Interviewer: The target is a bacterial cupin type-2 domain-containing protein: MELPKVNLKEVPVQHQKWGDGRYDRKRRHVSVALGNTREKRHPFDVEFTVIAPGHYNCPHHAHSRMSEFFIVVSGQGRVERNDDVFEIGPGDCFIQHSGTFHHILNTSETEELSFYIIADEVDGCELTINRP

The starting minibinder is: QYTIKNEEDLDKIAKELLQKAIKKAKETGDSSVGYLDDKGVPKDVKGRVFFLMEELGMTFDQALKMAKKSLRDFLNLFR

Structure prediction before any mutation:
């Protein structure tokens, strides 16, 4: 049975540290907590992600079909999106359209960077990893 | 640069990287690499573990755990 709502405090934390110290993030898989399963797929996959100071979210990459919408809640960061580079902070919203290479860095030495990610649940998506 | 559409793509990339590492080990005579035997042939560790460690910077334990997971779980690392 699908829950009517969850609070972030109720959603289990997945802590991922990898990439020779380049990636350190804590993820709350909100859609999973709300009943997103293979059998009853939501149209979107939603998570709340916290990036440790001075770390990237993950390698520089692109998805061929999936688009990802970001809502920054706290902290400061820098996004590389194809050839563009821009800074992000609380309240900023941006979209990584399918086919967009991107890289997200927490630029603070002391503060966490947090944001929601809302991604379409699509099949047949190709992943291209460009660089760390 | 790696493009991964399915499990076969991941396996192909991992195999190519492992074959490249085997060739290098034979040229230098270094048989101490944990994934290769004395002839430079991969032991019981799959090419996926090698790829995850060498190209994505996972520890052996992380790479082994991830290598057993689905393609969907692997792709979920990238947001």

Designer: All structures and binding changes here are computed, with no measurement to confirm them.

Interviewer: The first round gives the binder Q1R, I4V and Q62K. What happens?

Designer: The modelled interface deteriorates sharply, leaving no reliable pose. Binder Q1 hydrogen-bonds to target N130, I4 pairs with target L127, and Q62 bonds to the target's K17 backbone. Any of these replacements could be responsible, and the start remains the working design.

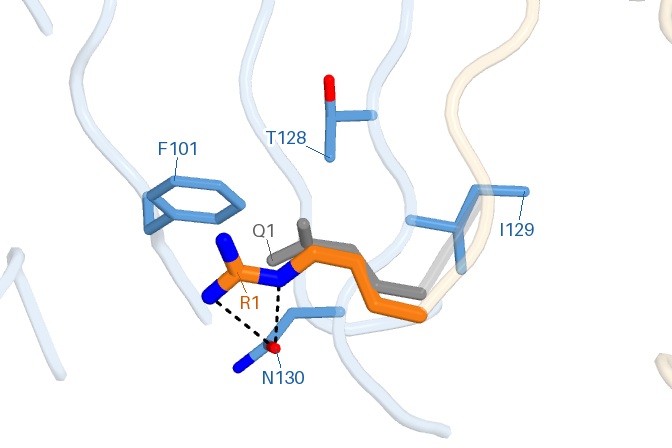
Q1R near target T128 and N130, with the old side chain gray, the new one orange and target residues blue. In every panel, a dashed line is a polar contact in that particular model; a bond that most other predictions lack is treated as absent in the text.

Interviewer: What about K5Y with F74K?

Designer: Predicted affinity falls steeply, and the binder finds no convincing placement. Its K5 lies against target E126, while F74 grazes target L127. Removing a positive charge beside an acid, or adding one beside a leucine, might hurt.

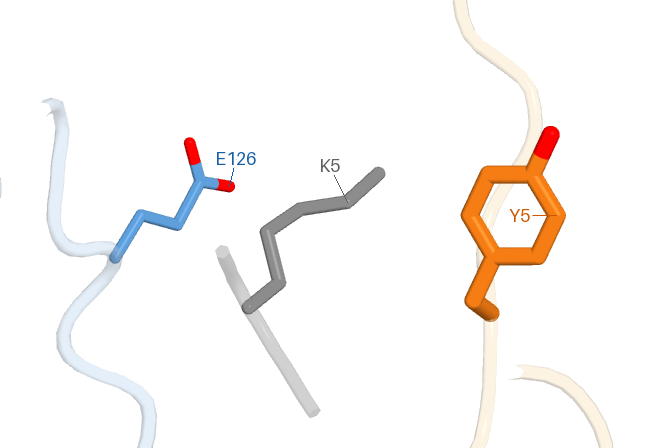
K5Y overlaid on the earlier pose, beside target E126.

Interviewer: And L56D alone?

Designer: It comes out far behind in the prediction, with no dependable pose. Binder L56 only brushes target W18, G19, R22 and I129. Aspartate may put a charge somewhere too greasy for it, or destabilize the binder's helix.

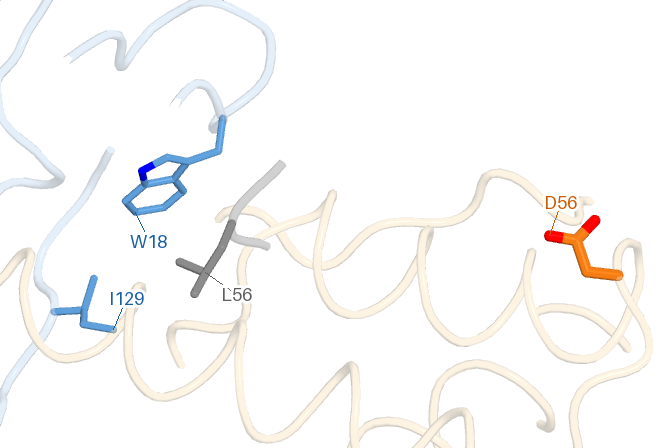
L56D overlaid on the earlier pose, near target W18 and I129.

Interviewer: How does R79A fare?

Designer: Predicted affinity falls. The binder's terminal arginine forms salt bridges with target D45, E47 and E68. Alanine keeps backbone bonds to target H61 and H102 but loses those bridges, suggesting that this acidic pocket prefers a long, positive side chain.

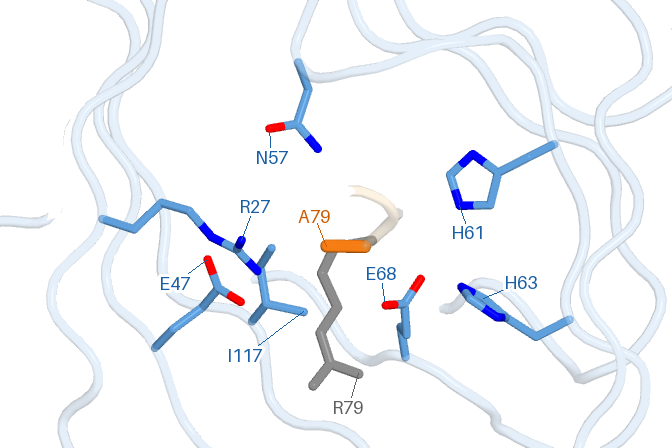
R79A among target R27, E47, H61 and E68.

Interviewer: Next come R72V, L77V and F78I.

Designer: The modelled interface improves, making this the working design. Binder V72 gives up arginine's salt bridge to target E121 and lightly touches target R38. V77 still packs against target W18, and I78 keeps phenylalanine's contacts, including target P59, H61, L127 and I129. Binder R79 gains a backbone bond to target R25 but loses its bridge to E47. No single replacement can take the credit.

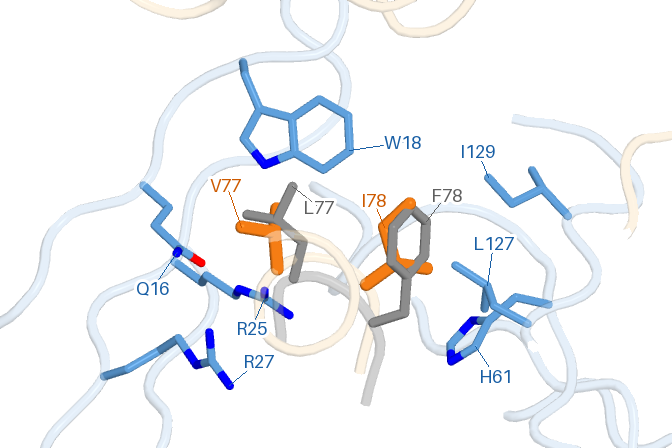
F78I and L77V near target W18, H61 and L127.

Interviewer: What do Y2F, L56F and F74K do?

Designer: They come out well behind in the prediction, and the pose becomes uncertain. Binder Y2 pairs its backbone with target I129, L56 rests on that same residue, and F74 rests on target L127. Lysine seems ill suited to this hydrophobic patch, though it isn't tested alone.

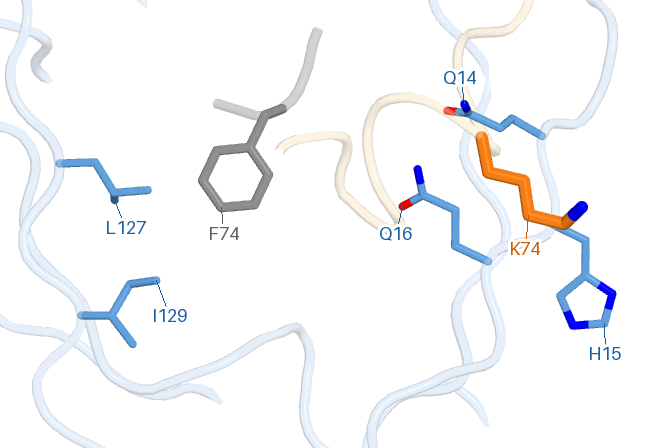
F74K overlaid on the earlier pose, near target L127 and I129.

Interviewer: And L56D with I78D?

Designer: Predicted affinity drops heavily, with no credible pose. Both binder positions pack against target I129, where burying carboxylates would probably be costly. L56D is already damaging alone, so I78D's share is unknown.

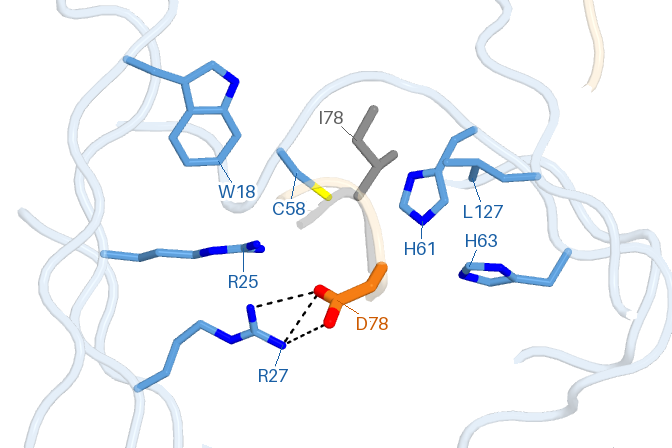
I78D near target W18, H61 and L127.

Interviewer: Suppose the binder takes Y2F and K5L.

Designer: The modelled interface deteriorates badly and its placement becomes unreliable. Phenylalanine could in principle keep Y2's backbone pairing with target I129. Losing the tyrosine hydroxyl may matter, as may losing lysine's charge beside target E126.

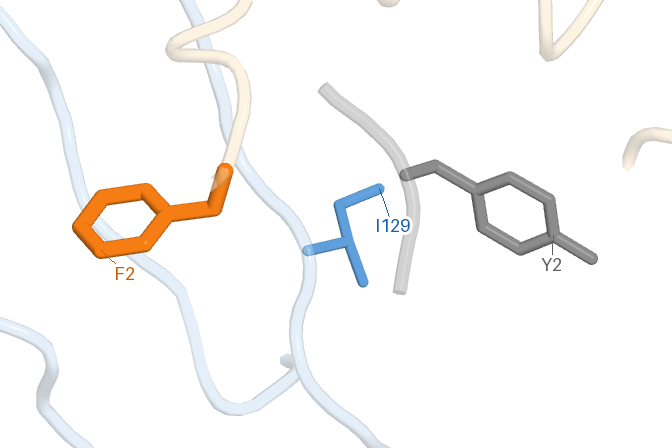
Y2F overlaid on the earlier pose, beside target I129.

Interviewer: What about T3S, K5N and G57S?

Designer: Predicted affinity falls a long way, without a trustworthy pose. Binder T3 hydrogen-bonds to target T128, K5 touches target E126, and G57 makes backbone bonds with target G19 and D20. That loop may need a conformation glycine adopts easily, but the effects can't be separated.

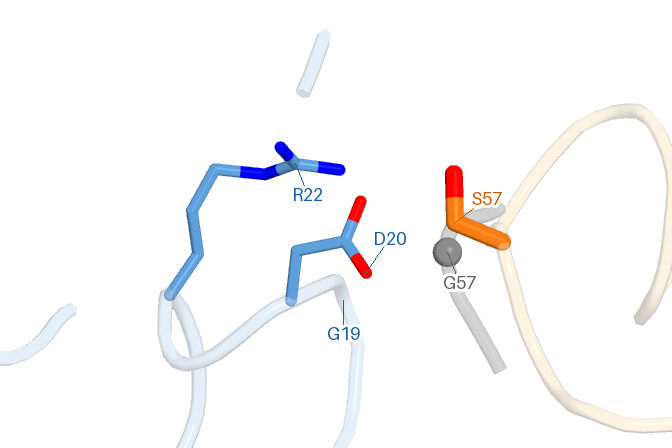
G57S beside target G19, D20 and R22.

Interviewer: Then Q1K, Q62A and V77Y?

Designer: This variant comes out behind in the prediction. Binder Y77 adds packing against target Q16, but K1 loses the hydrogen bond to target N130, and A62 loses the one to K17. Binder N76 also loses a bond to target R27. The extra packing apparently doesn't compensate.

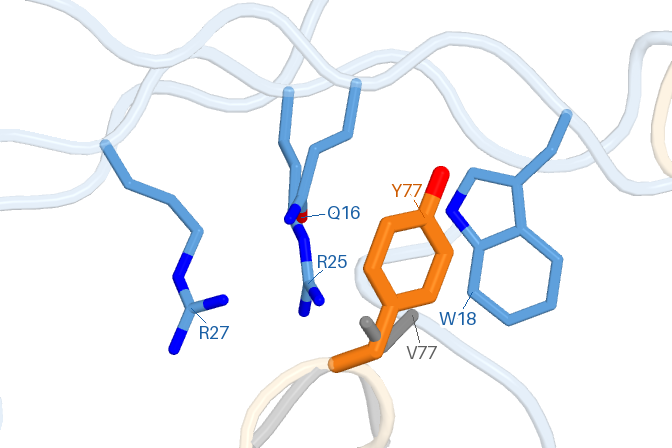
V77Y near target Q16, W18 and R25.

Interviewer: How do G57N and R79F turn out?

Designer: The modelled interface deteriorates severely, with no settled pose. Phenylalanine cannot replace binder R79's salt bridges to target D45 and E68, and asparagine may disturb the backbone pairing with target G19 and D20.

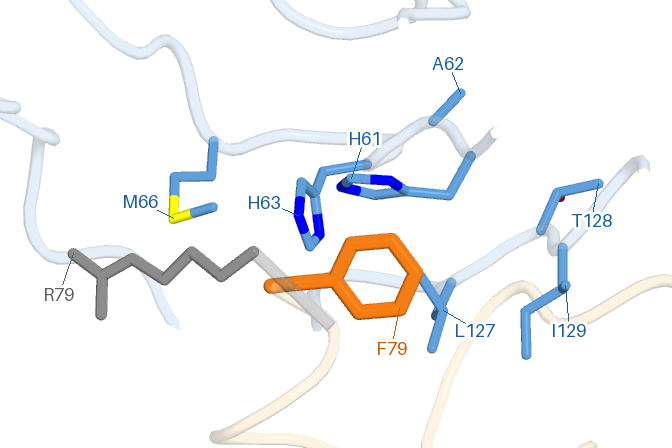
R79F overlaid on the earlier pose, near target H61, H63 and M66.

Interviewer: And G57D, D73S and L75F?

Designer: They finish far behind in the prediction, again without a reliable placement. Binder position 57 brings an acid near target D20, serine cannot keep D73's salt bridge to target R38, and phenylalanine may crowd L75's contact with target L127. Each is a plausible cause.

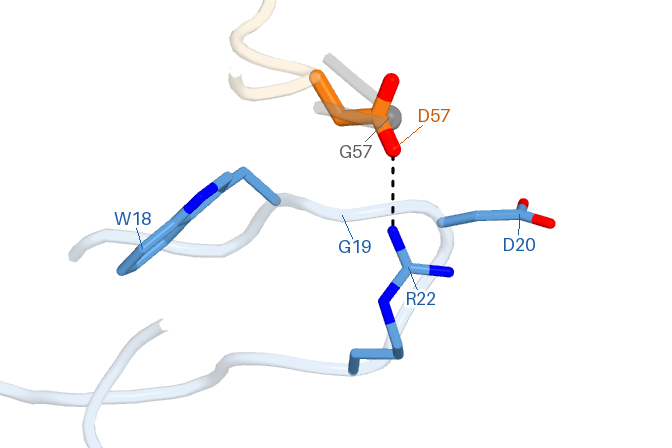
G57D beside target G19, D20 and R22.

Interviewer: What if V77L restores the starting leucine?

Designer: Predicted affinity rises, and this becomes the working design. Both binder residues pack against target W18 and make a backbone bond to target R25. The contacts don't explain the gain, though leucine may suit the helix or cover the tryptophan better.

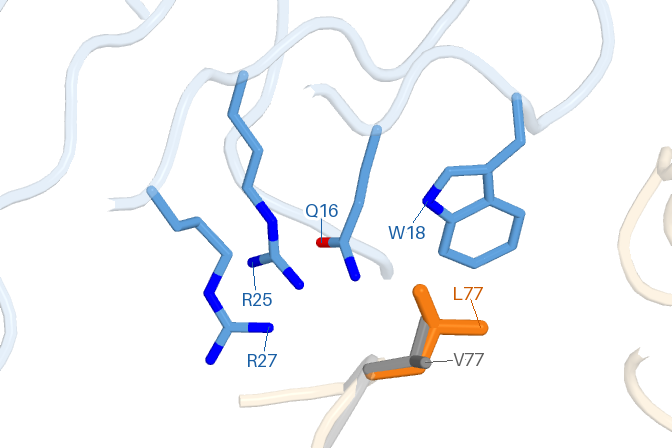
V77L near target W18 and R25.

Interviewer: Now Y2K, Q62E and L71P.

Designer: Predicted affinity plunges, and no convincing pose emerges. Binder Y2 pairs with target I129, and glutamate cannot donate Q62's hydrogen bond to the target's K17 backbone. L71 has no steady target contact, but proline could disrupt its helix.

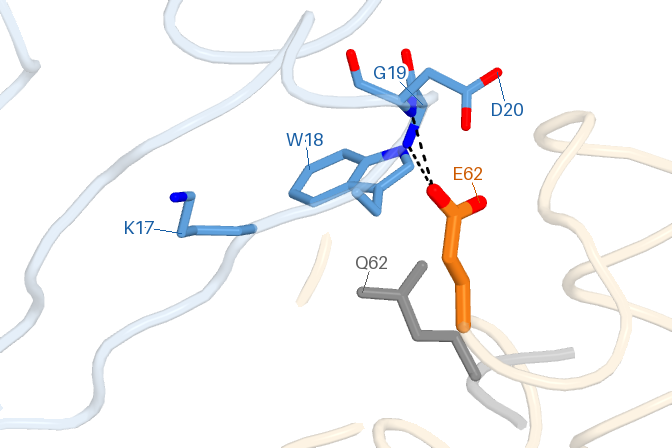
Q62E near target K17 and D20.

Interviewer: And V72R, restoring the starting arginine?

Designer: The modelled interface deteriorates greatly, losing any dependable pose. Binder V72 now packs against target R38, so arginine might be repelled. The start accommodates R72 alongside F78, however, so the penalty seems to depend on context.

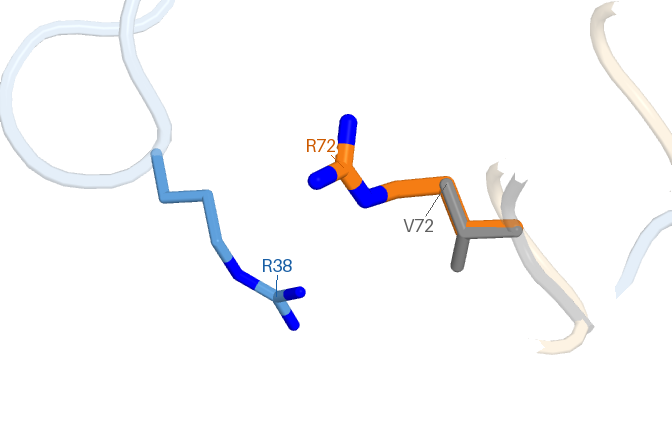
V72R beside target R38.

Interviewer: What comes of K5D with S70Q?

Designer: The pair lands far behind in the prediction, with the pose in doubt. Binder position 5 turns negative beside target E126, which suggests repulsion. S70 only skims target R38, but a contribution from the larger glutamine can't be excluded.

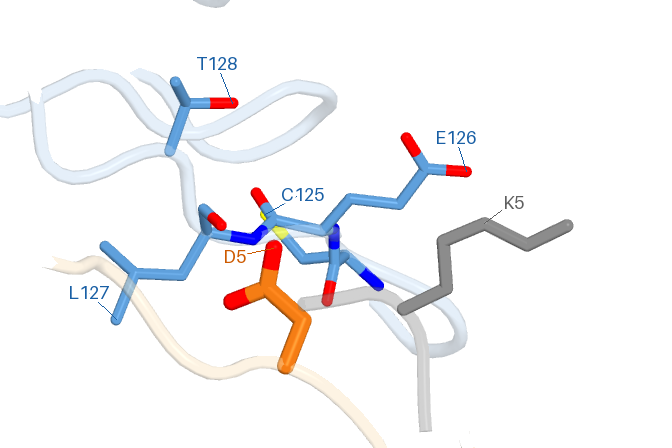
K5D overlaid on the earlier pose, near target E126.

Interviewer: And I78F by itself?

Designer: Predicted affinity falls sharply. Binder F78 keeps isoleucine's packing against target P59, H61, L127 and I129. Elsewhere, binder F74 loses its packing on target L127, and R79 trades a backbone bond to target R25 for one to H102. These shifts hardly explain so large a drop.

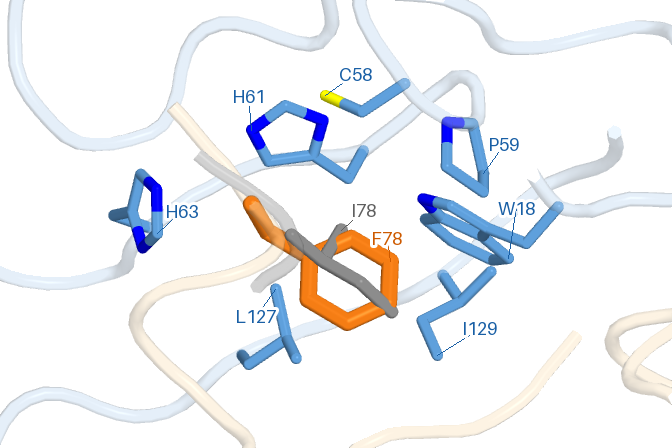
I78F among target P59, H61, L127 and I129.

Interviewer: How about Y2K, L56D and I78M?

Designer: The modelled interface deteriorates drastically, with no credible placement. All these binder positions contact target I129. L56D could be enough to explain it, so we learn little about methionine.

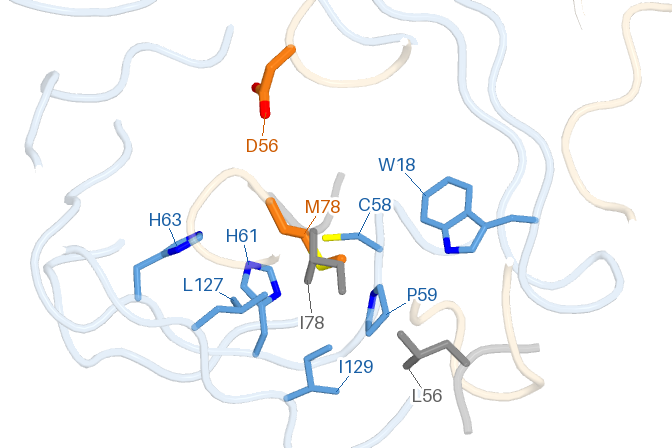
I78M and L56D near target W18, H61 and I129.

Interviewer: What happens with L71I and I78F together?

Designer: They come out ahead in the prediction and become the working design. Binder F78 keeps its packing and adds a backbone bond to target H61, while T3 gains packing on target E126. Since I78F alone fares poorly, L71I makes the difference here. Neither leucine nor isoleucine at 71 steadily touches the target, so it may act by adjusting the binder's helix.

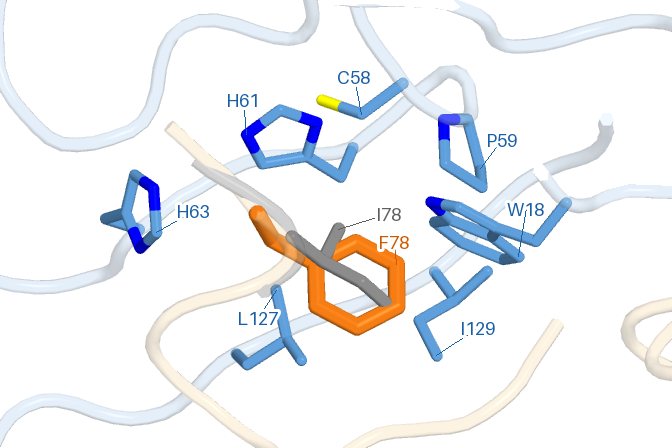
I78F beside target P59, H61 and H63.

Interviewer: Which design is best overall?

Designer: That one, which is far ahead of the start in the prediction and differs from it only by L71I and R72V: QYTIKNEEDLDKIAKELLQKAIKKAKETGDSSVGYLDDKGVPKDVKGRVFFLMEELGMTFDQALKMAKKSIVDFLNLFR

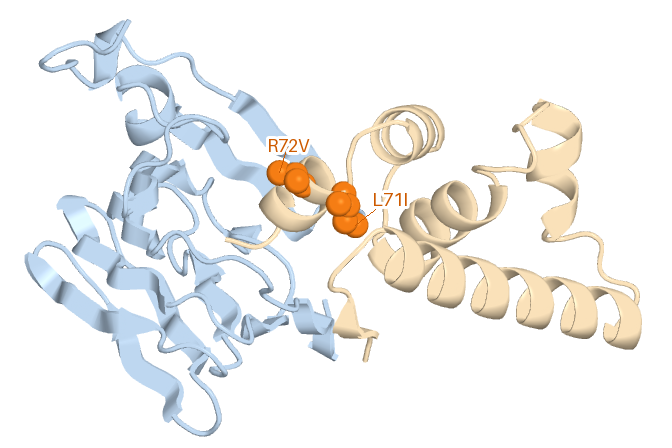
The final complex, with the target pale blue, the binder pale orange and side chains differing from the start as orange spheres.

Interviewer: So what does this target want from a binder?

Designer: The predictions favor a binder strand paired with target L127 and I129, with polar Q1 and T3 bonding to target N130 and T128, and positive K5 beside target E126. They also favor keeping binder G57 against target G19 and D20, and Q62 as a donor to target K17. Those preferences come from combined replacements, so they are tentative.

Evidence is firmer for leucine at binder position 77 against target W18, a long positive residue at 79 near target D45, and valine rather than arginine at 72, at least alongside I78. Binder position 78 suits a hydrophobic residue among target P59, H61, L127 and I129, with phenylalanine preferred when I71 accompanies it. Avoid aspartate at binder position 56, and be wary of charges on the hydrophobic contacts or proline in the last helix.